# Minibinder design against a putative glutathione S-transferase-related transmembrane protein

The target was a putative glutathione S-transferase-related transmembrane protein from bacteria.

Target sequence (possibly a single domain): MTVTDVQQDPTTLTLTIRSEYTSPIDRVWQMWADPRKLERWWGPPTFPATVTEHNLTTGGRVVYFMTSPEGDRHFGWWEFKAVDAPTSLRFEDGFGDETGAPIPDMPVSSIAVDLADSDSDSGSESDSGSGTTMTIATTFPSAEAMDQMISMGMAEGMALALGQIDDLLAADNA

Starting minibinder sequence: MFLFSIFYFEEAEELEAFKEKFVKNILDEIKNNDLDDDEIKRKLRMLKFLTKIMDKKIKYLKKK

Modelled complex:
């Protein structure tokens, strides 16, 4: 119950990843909306994330860093362009310096997150609106950036991160 | 997102091969296109920043 579809569109410079969860939208939304949950999946396990700023509103920012095994901190930032709780996020995603400020000349990608009910075609006794489809669309600043990032395993790394959401959702039921 | 890509690699040889391809692609773009000086400087700063991160991870992976 994780990544079900990965689509590349080089004409729109977009990588789209779709994942399925058995939890309701409001639980999946919290994986983005709660910084203590976001930091548990936004990054590979070997480079754990720490979220230091999280303002989930249009114009708000996220600042985070991933910590290497040697203790080096690699900063990233988001800037929200639209927030329509609990179903939709639009944000820019880029590289940060050691203060969390954007590094000039580094690529910036646009990310669109959409959550939708996934029980519309289930047709069984468990169709009370309990599942969620999450669609993440990343639009790259150039064809070169897209080619380089995908050849580096970006889709695979993102799928590993999204698989951590399953574990977080399952732990909440325990 | 770009950090997910670099940190995905778990073998030094794979990251070294990727780094060599990445560097070659950027240098070929500079050589084979009619870029102005500011564009070249931006690409070289990006190259320096990202390869420094890759080199640190390569060194870590070789110590294992």
């Amino acid at each position: 119950m994780t990544v079900t579809d990965v689509q590349q569109d080089p004409t729109t410079l977009t990588l789209t990843i779709r994942s399925e969860y058995t939890s309701p939208i409001d639980r999946v939304w919290q994986m983005w909306a709660d910084p203590r949950k976001l930091e548990r999946w936004w990054g590979p396990p070997t480079f754990p994330a720490t979220v230091t700023e999280h303002n989930l509103t249009t114009g708000g920012r996220v600042v985070y860093f991933m910590t290497s095994p040697e203790g080096d901190r690699h900063f990233g930032w988001w800037e929200f362009k639209a927030v329509d709780a609990p179903t939709s996020l639009r944000f820019e995603d880029g590289f940060g310096d050691e203060t969390g400020a954007p590094i000039p000349d580094m690529p910036v990608s646009s990310i669109a997150v959409d959550l939708a009910d996934s029980d519309s075609d289930s047709g069984s006794e468990s169709d009370s609106g309990s599942g969620t489809t999450m669609t993440i669309a990343t639009t790259f600043p150039s064809a070169e950036a897209m080619d380089q990032m995908i050849s580096m395993g970006m889709a695979e790394g993102m799928a590993l991160a999204l698989g951590q959401i399953d574990d977080l959702l399952a732990a909440d039921n325990a | 997102m770009f950090l997910f890509s670099i940190f995905y690699f778990e073998e030094a040889e794979e990251l070294e091969a990727f780094k060599e391809k990445f560097v070659k692609n950027i240098l070929d773009e500079i050589k084979n296109n009619d870029l102005d000086d500011d564009e070249i400087k931006r690409k070289l700063r990006m190259l320096k920043f990202l390869t420094k991160i890759m080199d640190k991870k390569i060194k870590y992976l070789k110590k294992k």

All structures and binding outcomes here were computed by a model, not measured.

## Round 1

After mutation of tyrosine 8 to serine and phenylalanine 9 to tyrosine, the binder was predicted to bind tighter, and it became the template for further mutations. Binder Tyr8 had rested on target Gly153, Glu156, Gly157 and Leu160, whereas serine only grazed the surface. Binder Tyr9 kept the packing on target Met152 and added a hydrogen bond to its backbone. Either mutation could have been responsible.

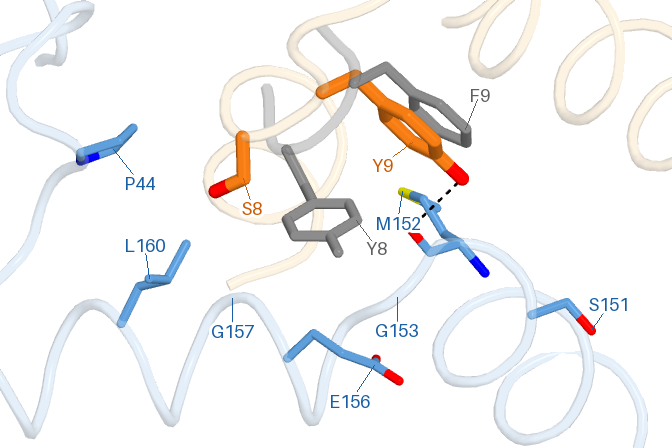
Tyrosine 8 to serine and phenylalanine 9 to tyrosine, with old side chains gray, new ones orange, and target residues including Met152 and Gly157 blue. In every panel, a dashed line is a polar contact in that particular model; the text follows the consensus of the predictions, so the two can differ.

## Round 2

Mutating leucine 3 to valine and isoleucine 53 to lysine was a predicted setback, so the template stayed. The shorter valine left target His74 and Phe95 for Met66. Binder Lys53 hydrogen-bonded to target His74 but brought a charge near hydrophobic packing. Lost aromatic contacts or the new charge may have outweighed that bond.

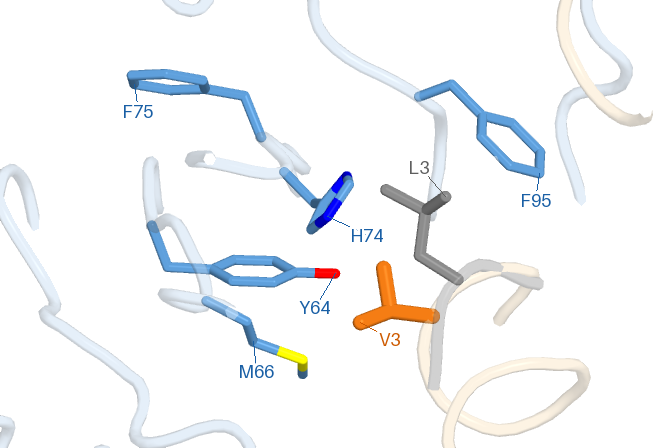
Leucine 3 to valine, with target Met66, His74 and Phe95.

## Round 3

For the variant with phenylalanine 18 to tryptophan and isoleucine 26 to glutamine, predicted binding was essentially unchanged, and neither mutation was kept. Binder Trp18 reached target Gln148 and hydrogen-bonded to Ser151, while binder position 26 remained peripheral. The added contacts brought no evident benefit.

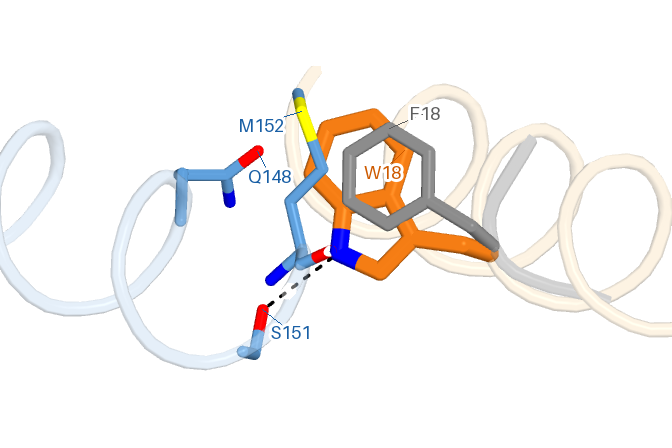
Phenylalanine 18 to tryptophan, with target Gln148, Ser151 and Met152.

## Round 4

Computed affinity after methionine 1 to leucine, serine 5 to threonine, phenylalanine 18 to proline and asparagine 25 to glutamine was improved, and all four entered the template. With its extra methyl group, binder Thr5 extended its packing from target Met152 to Gly153 and Met154. The longer binder Gln25 hydrogen-bonded to target Asp147. Binder Leu1 and Pro18 gave up target Trp42 and Ser151, respectively. No single mutation could be credited.

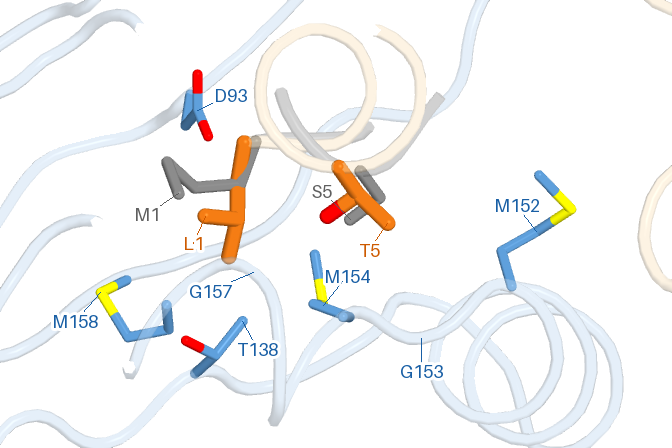
Methionine 1 to leucine and serine 5 to threonine, with target Asp93, Met152, Gly153 and Met154.

## Round 5

Introducing phenylalanine 4 to tryptophan and serine 8 to leucine gave a large decline in predicted binding, and both were dropped. Binder Trp4 kept most of phenylalanine's contacts and hydrogen-bonded to the backbone of target Trp42. Binder Leu8 settled against target Gly157 and Leu160. Two enlarged side chains one helical turn apart may have crowded this surface.

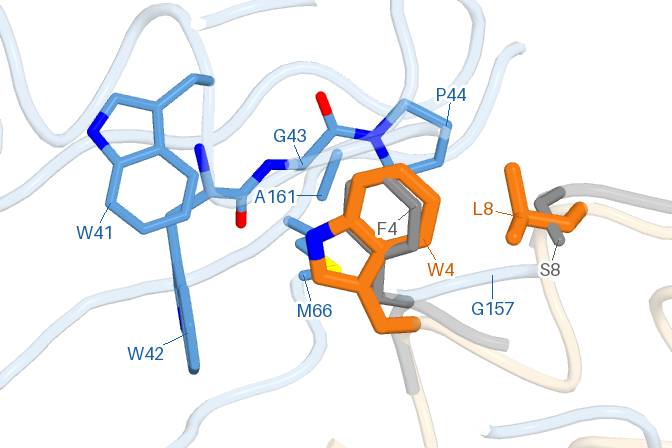
Phenylalanine 4 to tryptophan and serine 8 to leucine, with target Trp42, Pro44 and Gly157.

## Round 6

After phenylalanine 4 to histidine, the binder was expected to bind more loosely, and the template stood. Histidine also hydrogen-bonded to the backbone of target Trp42, but lost the target's Gly43, Pro44, Gly157, Leu160 and Ala161. A polar ring probably suited this largely nonpolar pocket poorly.

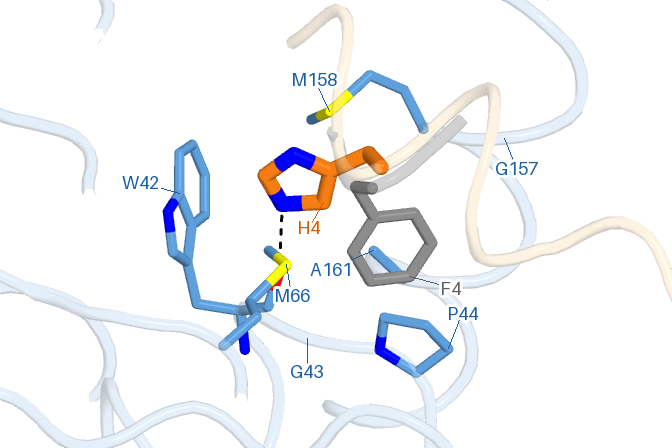
Phenylalanine 4 to histidine, with target Trp42, Gly43 and Met66.

## Round 7

Combining leucine 3 to isoleucine, threonine 5 to lysine, methionine 46 to arginine and leucine 50 to lysine was a major predicted setback, and the variant was discarded. It could not be placed reliably on the target. Positive charges had replaced side chains lying against target Phe95, Met106, Pro107, Met152 and Met154, plausibly disrupting hydrophobic packing, though the individual effects were not separable.

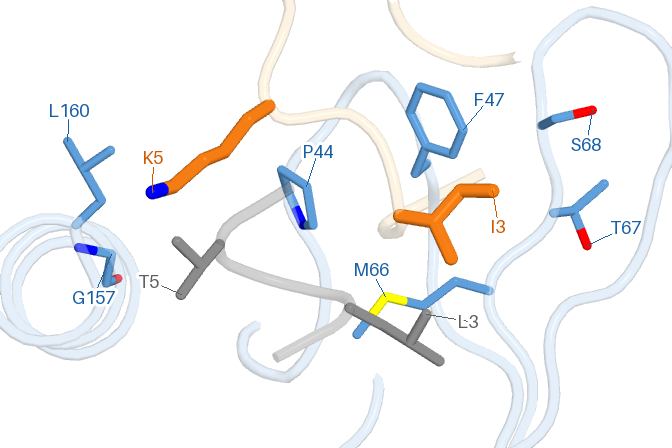
Leucine 3 to isoleucine and threonine 5 to lysine, overlaid on the template's pose, with target Pro44, Phe47 and Met66.

## Round 8

For the variant with phenylalanine 22 to glutamate and tyrosine 60 to serine, modelled binding deteriorated sharply, and the template was retained. No dependable bound arrangement emerged. Binder Phe22 had covered target Gln148 and Met152, and binder Tyr60 had lain against target Pro69 and Glu70. Removing both rings may have cost the second and third helices their support.

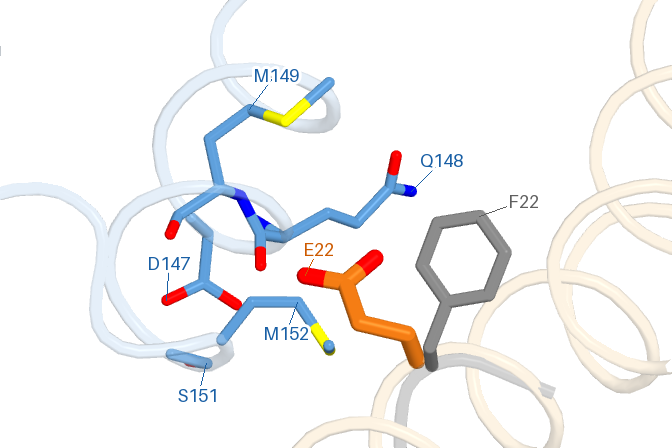
Phenylalanine 22 to glutamate, overlaid on the template's pose, with target Gln148 and Met152.

## Round 9

Predicted affinity after serine 8 to leucine and glutamate 29 to tyrosine was greatly reduced, and neither was adopted. Binder Leu8 contacted target Pro44, Gly157 and Leu160. Binder Tyr29 removed a like-charge pairing with target Glu144, but also a hydrogen bond to target Gln148. Leu8 had now featured in two large declines, suggesting that bulk there was unfavorable, although it was never tested alone.

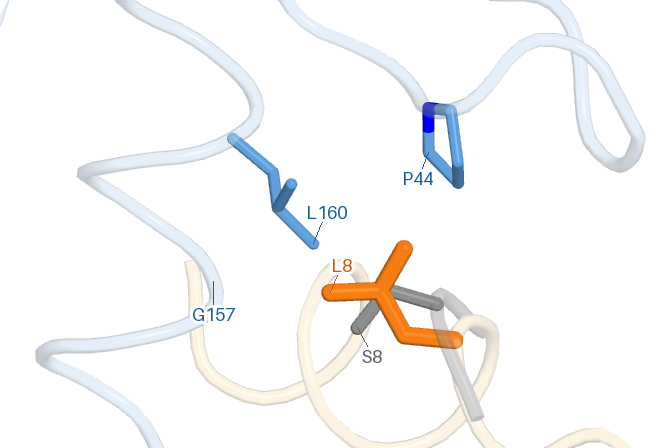
Serine 8 to leucine, with target Pro44, Gly157 and Leu160.

## Round 10

Mutating phenylalanine 2 to tryptophan and isoleucine 53 to leucine was a predicted improvement, and the pair joined the template. The larger ring of binder Trp2 kept target Phe95, Met149 and Met152 and added Pro107. Binder Leu53 held on to target His74 and also reached Phe95. Fuller hydrophobic packing around target Phe95, from either or both, was a plausible cause.

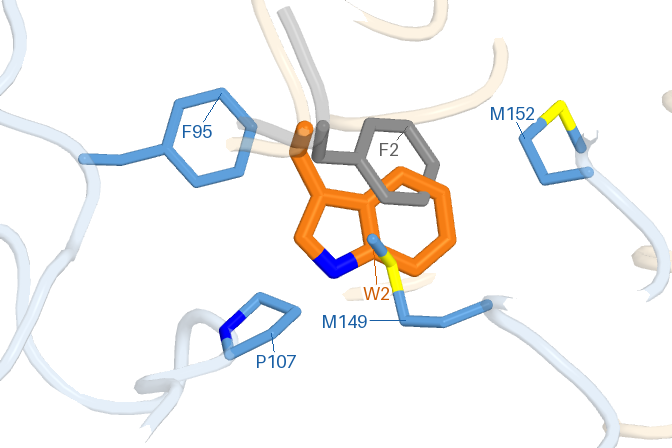
Phenylalanine 2 to tryptophan, with target Phe95, Pro107, Met149 and Met152.

## Round 11

Introducing threonine 5 to alanine produced a steep decline in computed binding, so threonine stayed. Alanine still touched target Met152 and Met154 but no longer Gly153, and binder Leu3 lost target Tyr64. Threonine's branched side chain probably filled this spot more closely, although the contact changes were modest for so large an effect.

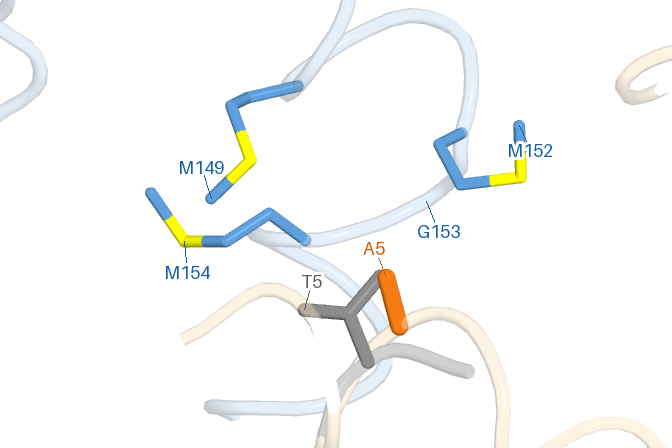
Threonine 5 to alanine, with target Met152, Gly153 and Met154.

## Round 12

After leucine 1 to methionine and threonine 5 to glycine, the binder was predicted to bind more loosely, leaving the template as it was. Binder Met1 reached further, including to target Trp42, Ile111 and Thr138, while binder Gly5 only brushed threonine's former partners. Glycine lacks a side chain and tends to destabilize helices, making it the likelier cause.

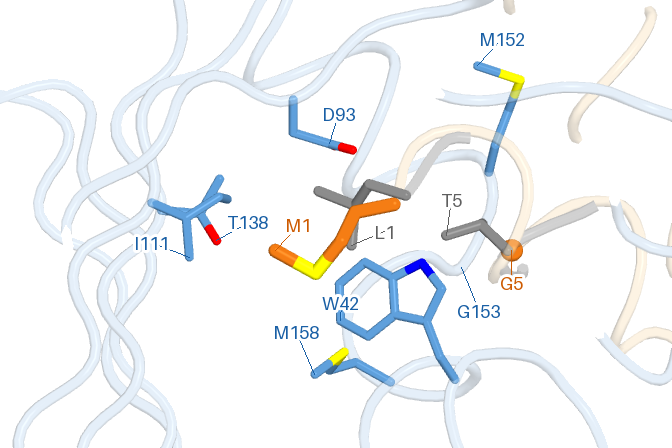
Leucine 1 to methionine and threonine 5 to glycine, with target Trp42, Ile111, Met152 and Gly153.

## Round 13

Pairing threonine 5 to alanine with glutamate 11 to aspartate was a setback in modelled binding, and was not carried forward. Binder Ala5 kept only target Met152, and binder loop position 11 made no lasting target contact in either form. This again suggested a preference for threonine, but the contacts did not explain why the decline was smaller than with alanine alone.

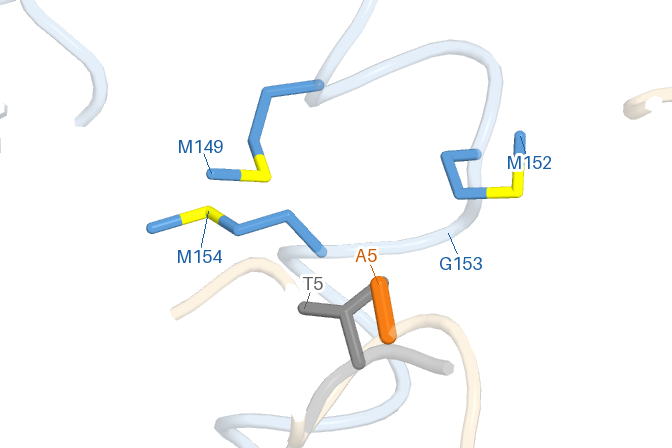
Threonine 5 to alanine, with target Met149, Met152, Gly153 and Met154.

## Round 14

For the isoleucine 26 to valine variant, predicted binding stayed about the same, and the template kept isoleucine. Both side chains merely skimmed target Gln148, so trimming one carbon at the edge of the interface probably mattered little.

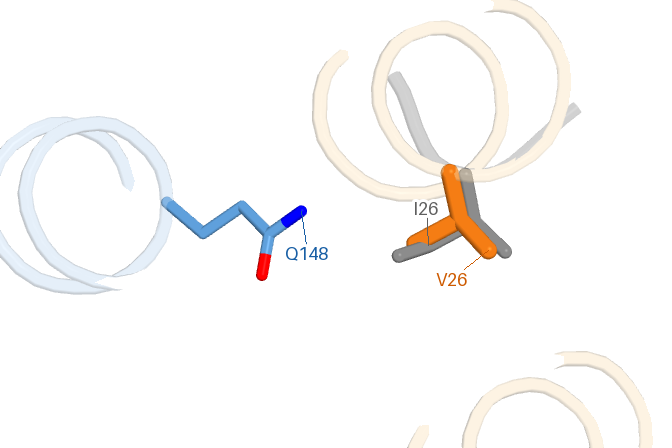
Isoleucine 26 to valine, with target Gln148.

## Round 15

Expected affinity after proline 18 to phenylalanine and phenylalanine 22 to asparagine was much reduced, and both were set aside. Binder Phe18 lay against target Gln148 and Met152, but binder Asn22 lost the methionine and hardly reached the glutamine. Since earlier templates had tolerated Phe18, and round 8 had also removed Phe22, loss of the ring at position 22 was the more probable cause.

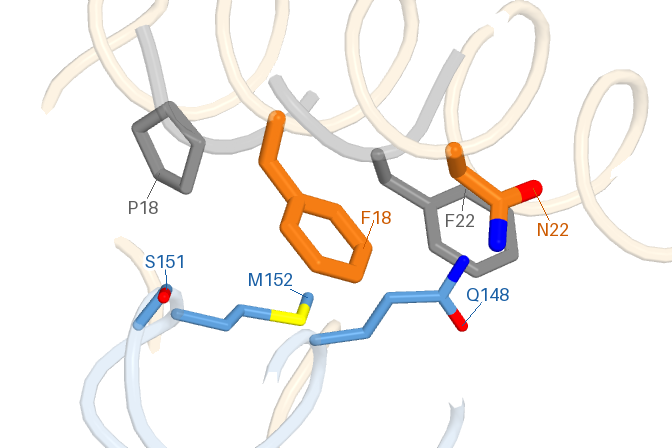
Proline 18 to phenylalanine and phenylalanine 22 to asparagine, with target Gln148, Ser151 and Met152.

## Round 16

Introducing phenylalanine 4 to valine gave an improvement in predicted binding, and this variant became the template. Valine kept target Trp42 and Gly43 and gained Met158, while giving up Pro44, Met66, Gly157 and Ala161. Binder Leu1 also regained target Met158. Considered alongside tryptophan and histidine, valine suggested that a compact, nonpolar fit mattered more here than broad contact or a hydrogen bond.

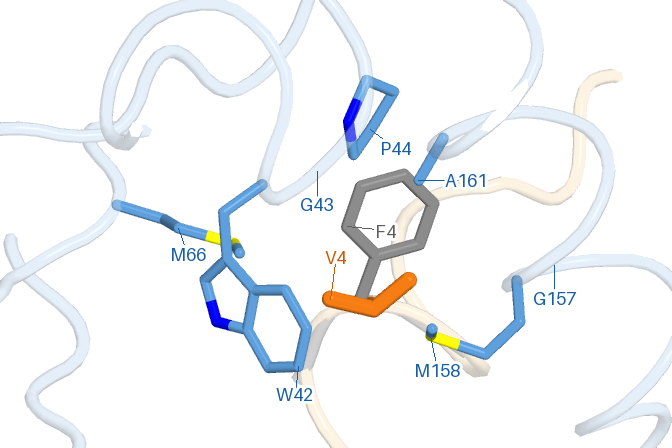
Phenylalanine 4 to valine, with target Trp42, Gly43 and Met158.

## Round 17

After leucine 3 to isoleucine, valine 4 to methionine, arginine 42 to lysine and leucine 50 to glutamate, the binder was predicted to bind far more loosely, and the template held. The model found no trustworthy placement. Binder Leu50 had sat against target Phe95 and Pro107, where a charge would probably be costly. However, round 7 had shared both a charge at 50 and isoleucine at 3, so the cause remained unresolved.

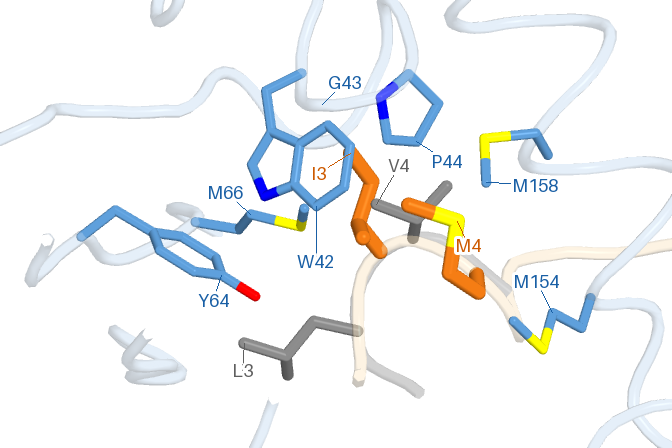
Valine 4 to methionine and leucine 3 to isoleucine, with target Trp42, Tyr64, Met66 and Met158.

## Final design

The best design was the template from round 16, predicted to bind far better than the starting binder, with a confidently modelled interface. It differed from the start at Leu1, Trp2, Val4, Thr5, Ser8, Tyr9, Pro18, Gln25 and Leu53.

Final sequence: LWLVTIFSYEEAEELEAPKEKFVKQILDEIKNNDLDDDEIKRKLRMLKFLTKLMDKKIKYLKKK

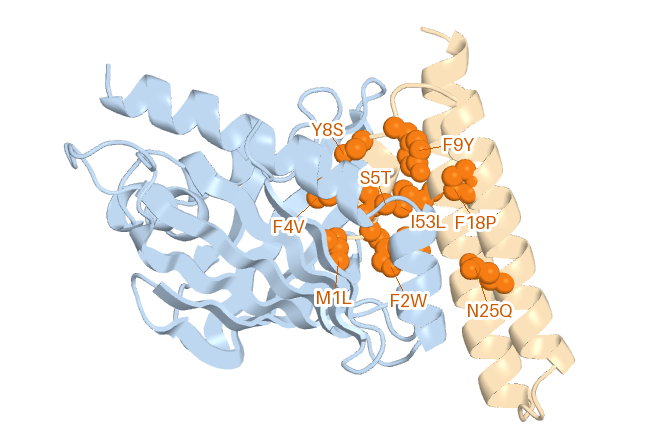
The whole final complex, with the target pale blue, the binder pale orange, and side chains that differ from the start as orange spheres.

## What the predictions favored

The predictions favored a mostly hydrophobic interface built around the binder's first helix. Single mutations gave the clearest evidence: compact, nonpolar valine at binder position 4 against target Trp42 and Met158, and threonine at position 5 against target Met152 to Met154.

Combined mutations supported tryptophan at binder position 2 and leucines at 3, 50 and 53 around target Phe95, an aromatic ring at 22 over target Gln148 and Met152, and a small residue at 8. The best design also had hydrogen bonds from binder Tyr9, Gln25 and Glu29 to the target's Met152 backbone, Asp147 and Gln148, respectively, although their separate value was untested.

The changes to avoid were shrinking binder position 5 and placing histidine at 4. With less certainty, the predictions also disfavored tryptophan at 4, bulk at 8, beta-branched residues at 3, polar residues at 22, and charges at 5, 46, 50 or 53.